The starting design is a 91-residue minibinder that rests two helices against a helical stretch of the bacterial protein GrpE.

Target sequence: MQREKEEQTRYANESFMRELLPVIDNLERALEHSEPGADQGGLQEGLNMTLKGFLDTLTRFGCTPVETAGKPFNPNFHEAVSQEESADHEPNTVLRELQKGYMLKERLLRPAMVLVSKRTSQQDNATREKTTAKTAEANSGEVKIKVKKG

Starting design: GERRVLRYEARFDPDGDPNSEDEATLYLYVDEDTGRIVRIEVEDDELGDSTYYAEEDPDLFEIANLLYNAAALGGDLREAMRRILKALLAQ

Predicted complex (target, then binder):
């Protein structure tokens, strides 16, 4: 009973926090689609300050973004919406954040939507060729050793 | 002094079913001088009526004000009111 009441108080504003997240997404999208680096006026700066204010308020209520960049994919906090081959990363590494995820204290409000790496066709072919070459080399080596020239 | 309050009203179909007769109406009462929501009323055909006051739920109203203020940037007060209503009904 007491633990349930404390948890209810701890998460009392969860439904309102959930409704803020799409608004923050829209602010971030608006900043992304305005003239990148060209707006020296007040609109982009105003949007940035507003977004910062929203995020600072969320942090004060215990709502913080899920970590994504360069991390291994973690299904407890991430949702992979697509996979791409990447020679520069191990498989199952988060390549890009497509939508921010958020925690409310210890509770996941929504996962981060991410793009993850997968094994390249080159990596798959190299592994298969290496295994095949070991088998074929052993057999070919035995045959070549038994070829008596001379 | 006397304070002026703006009253915004929006009607919604909370389940989105055109065959449903359920309807909810949200009223926001905004202090004209501060621009902050001081009172929220919900009228719901199935769930009944509820009234919320800023002095009783300061954290809830801080978040509701963020949603309301975003309408000034995005230009869609009705959508902000929809989000407030959805959050209240999900409690």
């Amino acid at each position: 009973m007491q633990r349930e009441k404390e948890e209810q108080t701890r998460y009392a504003n969860e439904s309102f926090m959930r409704e803020l997240l799409p608004v923050i997404d829209n602010l971030e999208r608006a900043l992304e689609h305005s003239e990148p680096g060209a707006d020296q006026g007040g609109l982009q700066e105003g949007l940035n300050m507003t977004l910062k204010g929203f995020l600072d308020t969320l942090t004060r209520f215990g709502c913080t973004p899920v970590e994504t960049a360069g991390k291994p994919f973690n299904p407890n906090f991430h949702e992979a919406v697509s996979q791409e081959e990447s020679a520069d990363h191990e498989p199952n590494t988060v390549l890009r954040e497509l939508q921010k995820g958020y925690m409310l204290k210890e509770r996941l409000l929504r996962p981060a939507m991410v793009l993850v790496s997968k094994r390249t066709s080159q990596q798959d072919n190299a592994t298969r060729e290496k295994t095949t070459a070991k088998t074929a080399e052993a057999n070919s080596g035995e045959v070549k050793i038994k070829v008596k020239k001379g | 002094g006397e304070r002026r309050v703006l009253r915004y009203e929006a009607r919604f179909d909370p389940d989105g079913d055109p065959n449903s007769e359920d309807e909810a109406t949200l009223y926001l009462y905004v202090d004209e001088d501060t621009g902050r929501i001081v009172r929220i009323e919900v009228e719901d055909d199935e769930l009944g009526d509820s009234t919320y006051y800023a002095e009783e739920d300061p954290d809830l109203f801080e978040i509701a004000n963020l949603l309301y203020n975003a309408a000034a940037l995005g230009g869609d007060l009705r959508e902000a009111m929809r989000r407030i209503l959805k959050a209240l009904l999900a409690q």

The binder's first helix lays Leu60, Ile63, Leu66 and Leu67 along a largely hydrophobic strip that includes target Phe16, Leu20, Phe54 and Phe61, while binder Glu62 forms a salt bridge with target Arg60. From the second helix, Arg83 and Lys86 pair with target Glu19, and Ala87 and Leu88 meet target Phe16.

All structures and binding outcomes here are computed predictions, not experimental observations. Each variant changes the binder and is compared with the incumbent, the best design so far.

## Asp59Glu

Problem: Does Asp59Glu, a longer acid in the first helix, matter?

Solution: Predicted binding is essentially unchanged, and the incumbent stays. Both acids lie against target Phe61. Glutamate also reaches target Asn13 with a hydrogen bond, which may gain little over bonding to water.

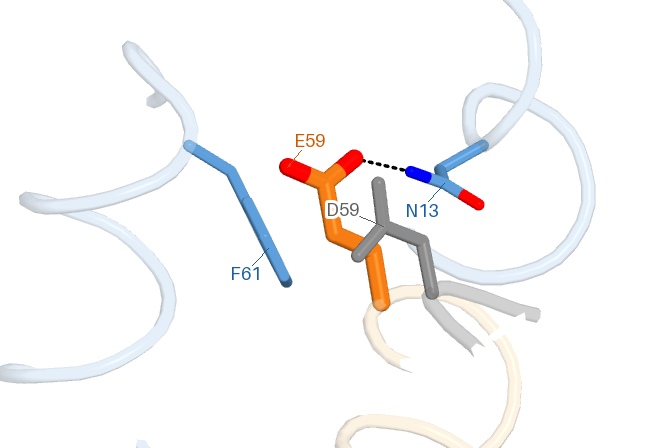
Asp59Glu near target Asn13 and Phe61, with the old side chain gray, the new one orange and target residues blue. Throughout, dashed lines are the polar contacts of just the one model drawn; the discussion ignores those that don't recur across predictions.

## Leu66Lys

Problem: What follows when Leu66Lys puts a charge midway along the first helix?

Solution: The predicted effect is strongly negative. Leucine nestles among target Leu20, Phe54 and Thr57, whereas the lysine variant cannot be placed reliably. Burying a charge in this mostly nonpolar patch is probably costly.

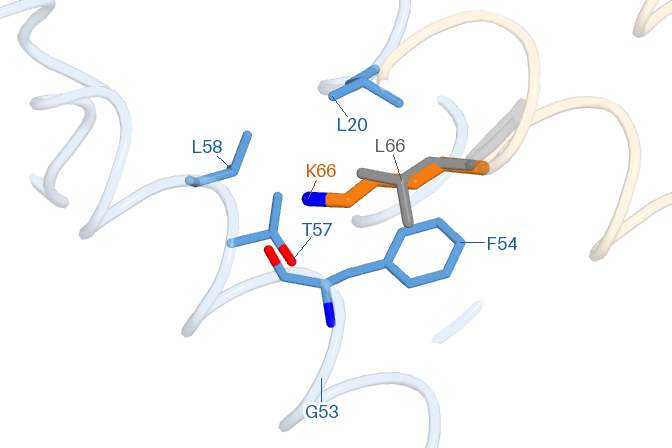
Leu66Lys laid onto the earlier pose, near target Leu20, Phe54 and Thr57.

## Leu73Val

Problem: How does Leu73Val, which shortens a side chain late in the first helix, fare?

Solution: The computed effect is about neutral, so leucine remains. Valine trades contact with target Thr50 for target Leu47, apparently an even exchange.

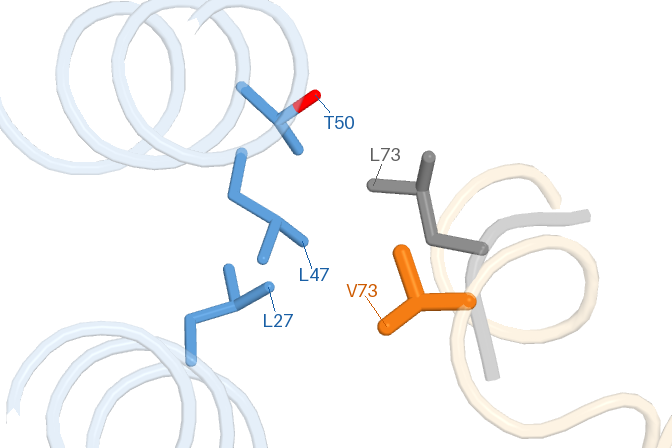
Leu73Val beside target Leu27, Leu47 and Thr50.

## Leu73Ile

Problem: What about Leu73Ile, which keeps the size but moves the branch?

Solution: Predicted binding is practically unchanged, and the incumbent holds. Isoleucine keeps target Thr50 and adds target Leu27, suggesting that this edge of the interface accepts several hydrophobic shapes.

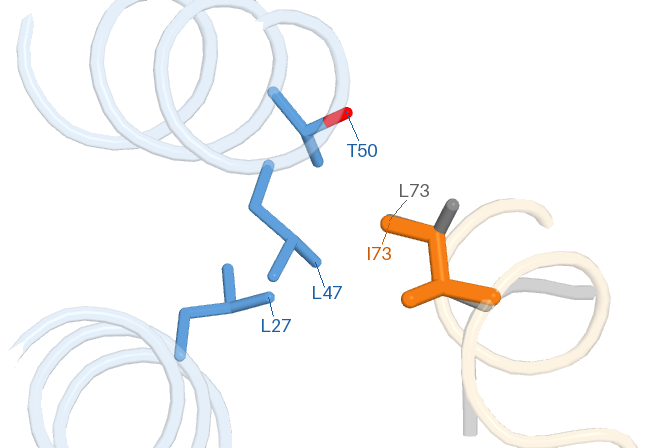
Leu73Ile with target Leu27, Leu47 and Thr50.

## Ala70Leu

Problem: What does enlarging a small first-helix residue with Ala70Leu do?

Solution: The variant underperforms in silico. Alanine only grazes target Val23 and Phe54, and leucine presses against both. However, binder Leu66 loses target Leu20, and binder Leu67 loses target Glu19. The added bulk may wedge the helix out of its seat.

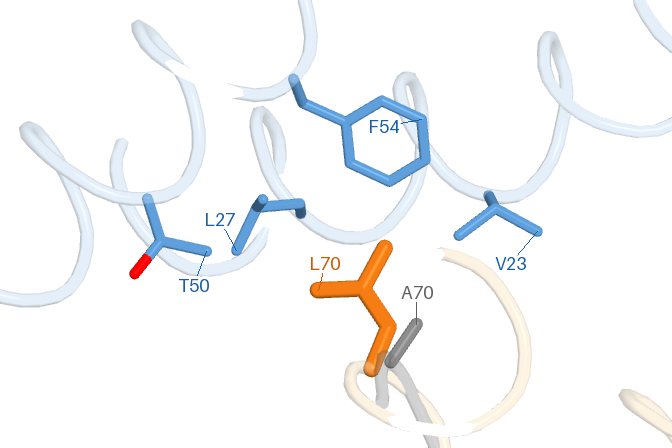
Ala70Leu near target Val23 and Phe54, with the old binder laid onto the new pose.

## Arg83Trp

Problem: How does the second helix respond to the aromatic ring of Arg83Trp?

Solution: Predicted binding is sharply reduced. Arginine forms a salt bridge with target Glu19 and lies along target Pro22 and Val23. Tryptophan cannot supply that charge, a likely reason why no dependable binding arrangement emerges.

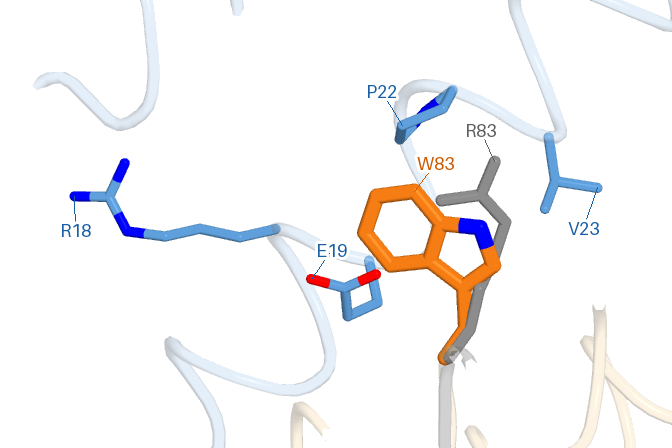
Arg83Trp laid onto the earlier pose, near target Glu19, Pro22 and Val23.

## Leu88Asn

Problem: What happens when Leu88Asn makes a site late in the second helix polar?

Solution: The change is computed to be unfavorable. Leucine covers target Phe16, which asparagine scarcely reaches. Elsewhere, binder Glu62 gains a hydrogen bond to target Thr57, binder Gln91 meets target Phe16, and binder Leu67 shifts from target Glu19 to Val23. These adjustments apparently cannot replace leucine's nonpolar contact.

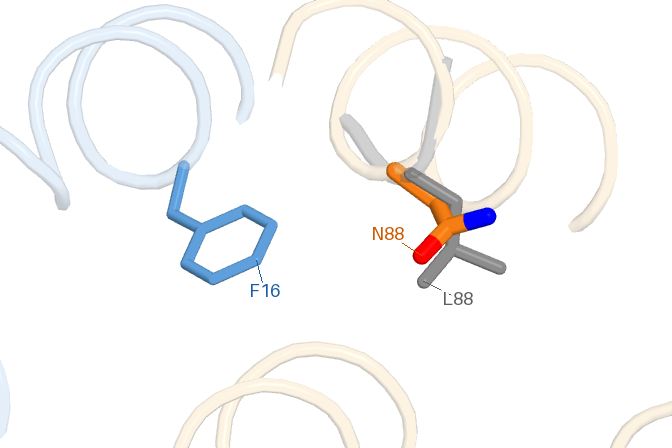
Leu88Asn beside target Phe16, with the old binder laid onto the new pose.

## Ala64Ile

Problem: What comes of Ala64Ile, a larger, branched residue in the first helix?

Solution: Predicted binding is reduced. Alanine just brushes target Phe16; in the variant, both isoleucine and binder Gln91 rest against that ring. These gains do not explain the decline, though crowding or isoleucine's lower helix propensity might.

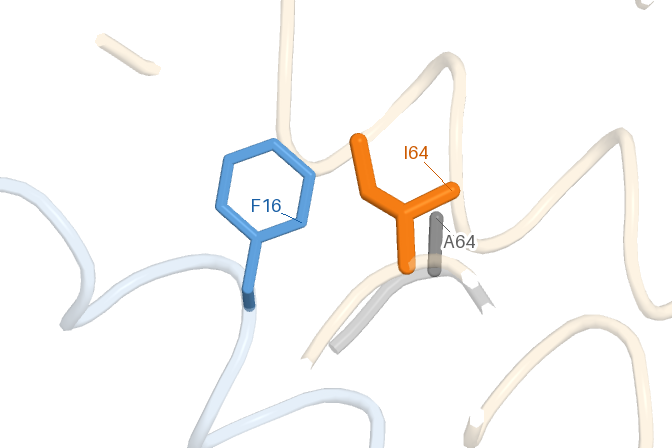
Ala64Ile beside target Phe16.

## Leu88Tyr

Problem: How does Leu88Tyr compare with the incumbent?

Solution: It underperforms badly in silico. Tyrosine still meets target Phe16, but binder Leu67 loses target Glu19, a small difference for so large a drop. Together with the asparagine result, this suggests that the site prefers a medium-sized aliphatic side chain.

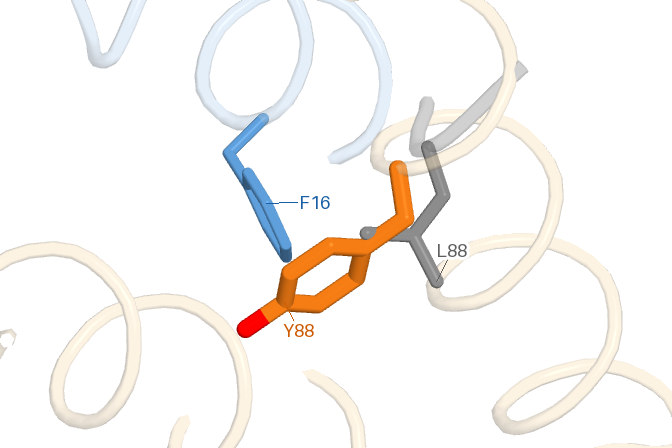
Leu88Tyr beside target Phe16.

## Leu60Phe

Problem: What does Leu60Phe do near the start of the first helix?

Solution: The change is computed to be strongly unfavorable. Phenylalanine keeps leucine's contact with target Phe16, adds target Ala12 and gains a backbone hydrogen bond involving target Asn13. The contacts leave the loss unexplained; perhaps the rigid ring fits only with strain.

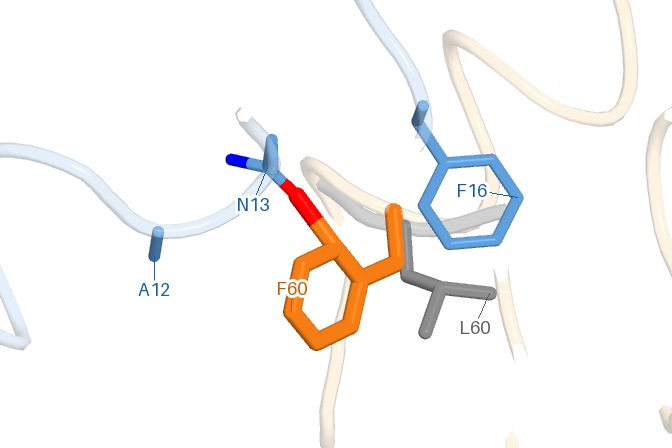
Leu60Phe among target Ala12, Asn13 and Phe16.

## Leu67Met

Problem: Does the flexible side chain of Leu67Met make a difference in the first helix?

Solution: The predicted effect is roughly neutral, and the incumbent stays. Methionine retains target Glu19 and Leu20 and extends to target Phe16, while binder Ala87 picks up target Glu19. The cost of ordering a flexible chain may cancel these gains.

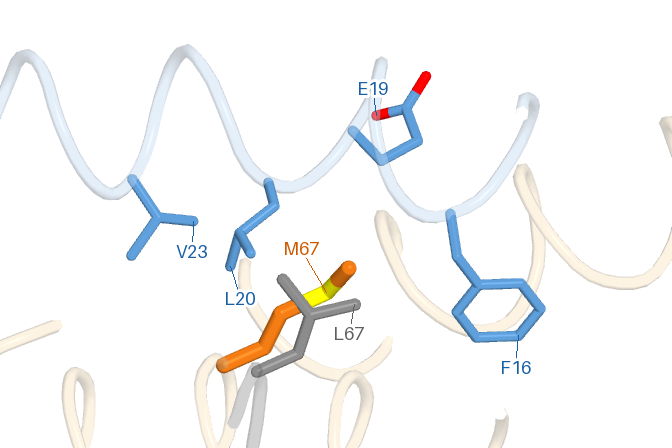
Leu67Met among target Phe16, Glu19 and Leu20.

## Leu60Lys

Problem: How does the long, charged side chain of Leu60Lys fare?

Solution: Predicted binding is improved, and this variant becomes the incumbent. Like leucine, lysine lies against target Phe16, but it also hydrogen-bonds to target Asn13 and the backbone of target Ala12. Its slender stem and polar tip seem to suit this rim better than leucine or a rigid ring. Unlike at binder position 66, the charge finds polar partners.

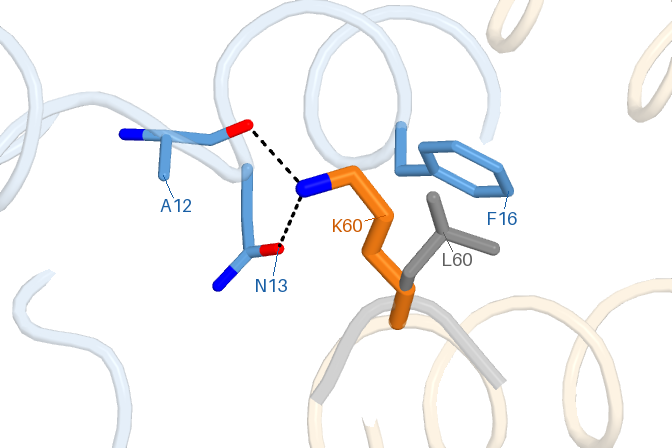
Leu60Lys among target Ala12, Asn13 and Phe16.

## Arg83Asn

Problem: With Lys60 in place, what does the small, neutral amide of Arg83Asn do?

Solution: The predicted effect is severely negative, and the modelled pose becomes uncertain. Asparagine lacks both the charge for target Glu19 and arginine's reach along target Pro22 and Val23. Since tryptophan also fares poorly, neither bulk nor polarity alone appears sufficient.

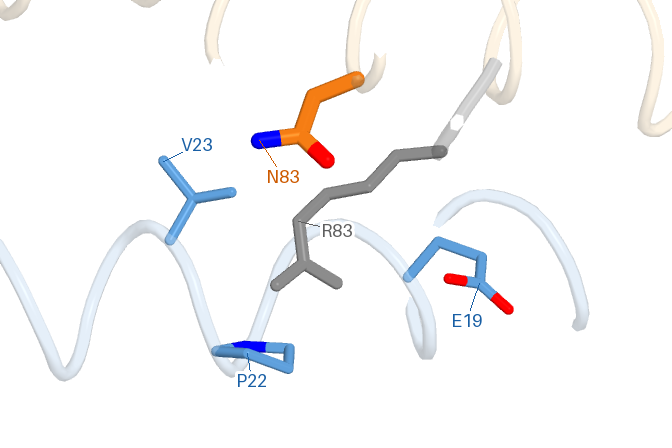
Arg83Asn near target Glu19, Pro22 and Val23.

## Leu73Tyr

Problem: How does the incumbent take an aromatic ring through Leu73Tyr?

Solution: Predicted binding is about unchanged, so leucine is kept. Tyrosine retains target Thr50 and spreads onto target Gly46 and Leu47. As with valine and isoleucine, finding different neighbors here brings no clear advantage.

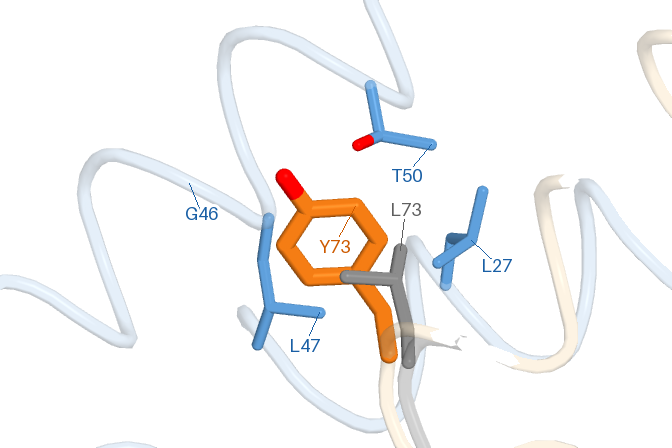
Leu73Tyr beside target Gly46, Leu47 and Thr50.

## Leu67Ile

Problem: What does moving a branch toward the backbone with Leu67Ile do?

Solution: The variant outperforms the incumbent in silico and replaces it, carrying Lys60 along. Isoleucine keeps target Glu19 and Leu20 and adds target Val23. Binder Ala64 settles against target Phe16, and binder Ala87 against target Glu19. Methionine also produces that last contact without benefit, so isoleucine's compact fit is the likelier explanation, although methionine was tried without Lys60.

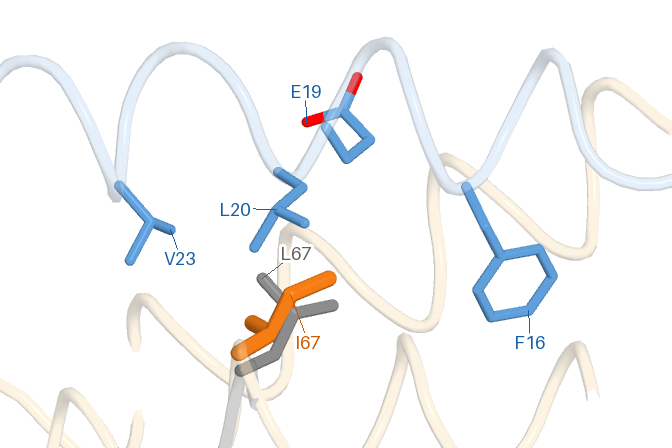
Leu67Ile among target Glu19, Leu20 and Val23.

## Ala87Leu

Problem: What is the effect of Ala87Leu, a larger hydrophobic residue in the second helix?

Solution: Predicted binding is greatly reduced, and the incumbent stands. Alanine sits close against target Ser15, Phe16 and Glu19, with a backbone hydrogen bond to Ser15. The leucine variant yields no trustworthy pose, probably because its side chain prevents such a close approach.

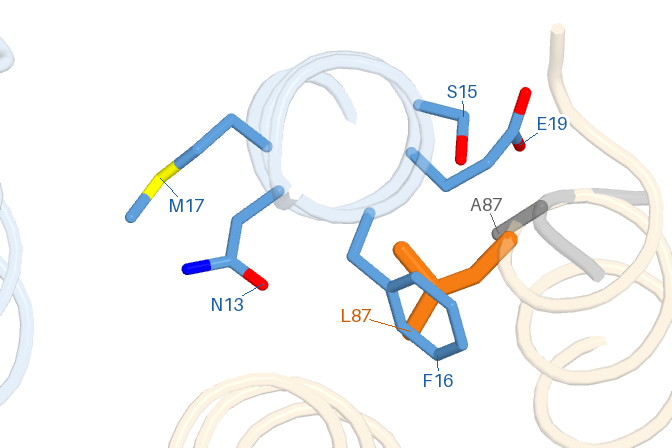
Ala87Leu laid onto the earlier pose, near target Ser15, Phe16 and Glu19.

## The resulting design

The best design is Leu60Lys + Leu67Ile, which outperforms the start in silico and has a confidently predicted interface. In this model, binder Lys60 keeps its hydrogen bond to the target Ala12 backbone, though the bond to target Asn13 no longer appears.

Final design: GERRVLRYEARFDPDGDPNSEDEATLYLYVDEDTGRIVRIEVEDDELGDSTYYAEEDPDKFEIANLIYNAAALGGDLREAMRRILKALLAQ

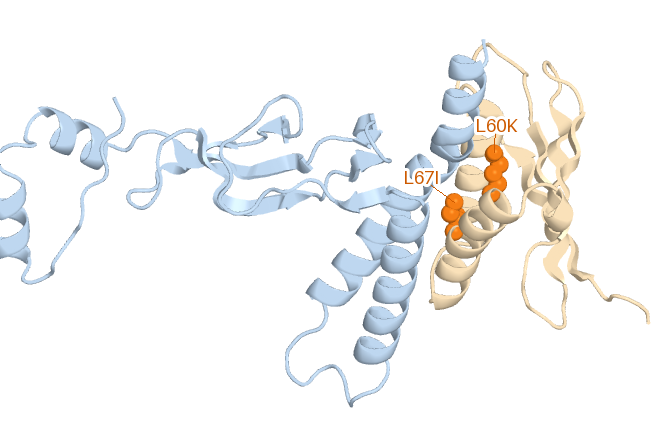
The final complex, with the target pale blue, the binder pale orange and side chains that differ from the start as orange spheres.

The predictions favor a closely fitted aliphatic core, with binder Ile63, Leu66, Ile67 and Leu88 covering the strip formed by target Phe16, Leu20, Val23, Phe54 and Phe61. Around it, they favor long, charged side chains with polar partners: binder Lys60 by target Ala12, and binder Arg83 on target Glu19. The salt bridges from binder Lys86 to target Glu19 and binder Glu62 to target Arg60 are also present, though these positions, like 63, were never varied.

Binder positions 64, 70 and 87 do better as alanine than with the larger residues tried, while 59 accepts either acid and 73 accepts several hydrophobic shapes. The predictions argue against a charge at 66, losing arginine at 83, aromatic rings at 60 or 88, and a small polar residue at 88. On this target, they favor side chains that suit the available space and chemistry, since added contact alone often brings no predicted gain.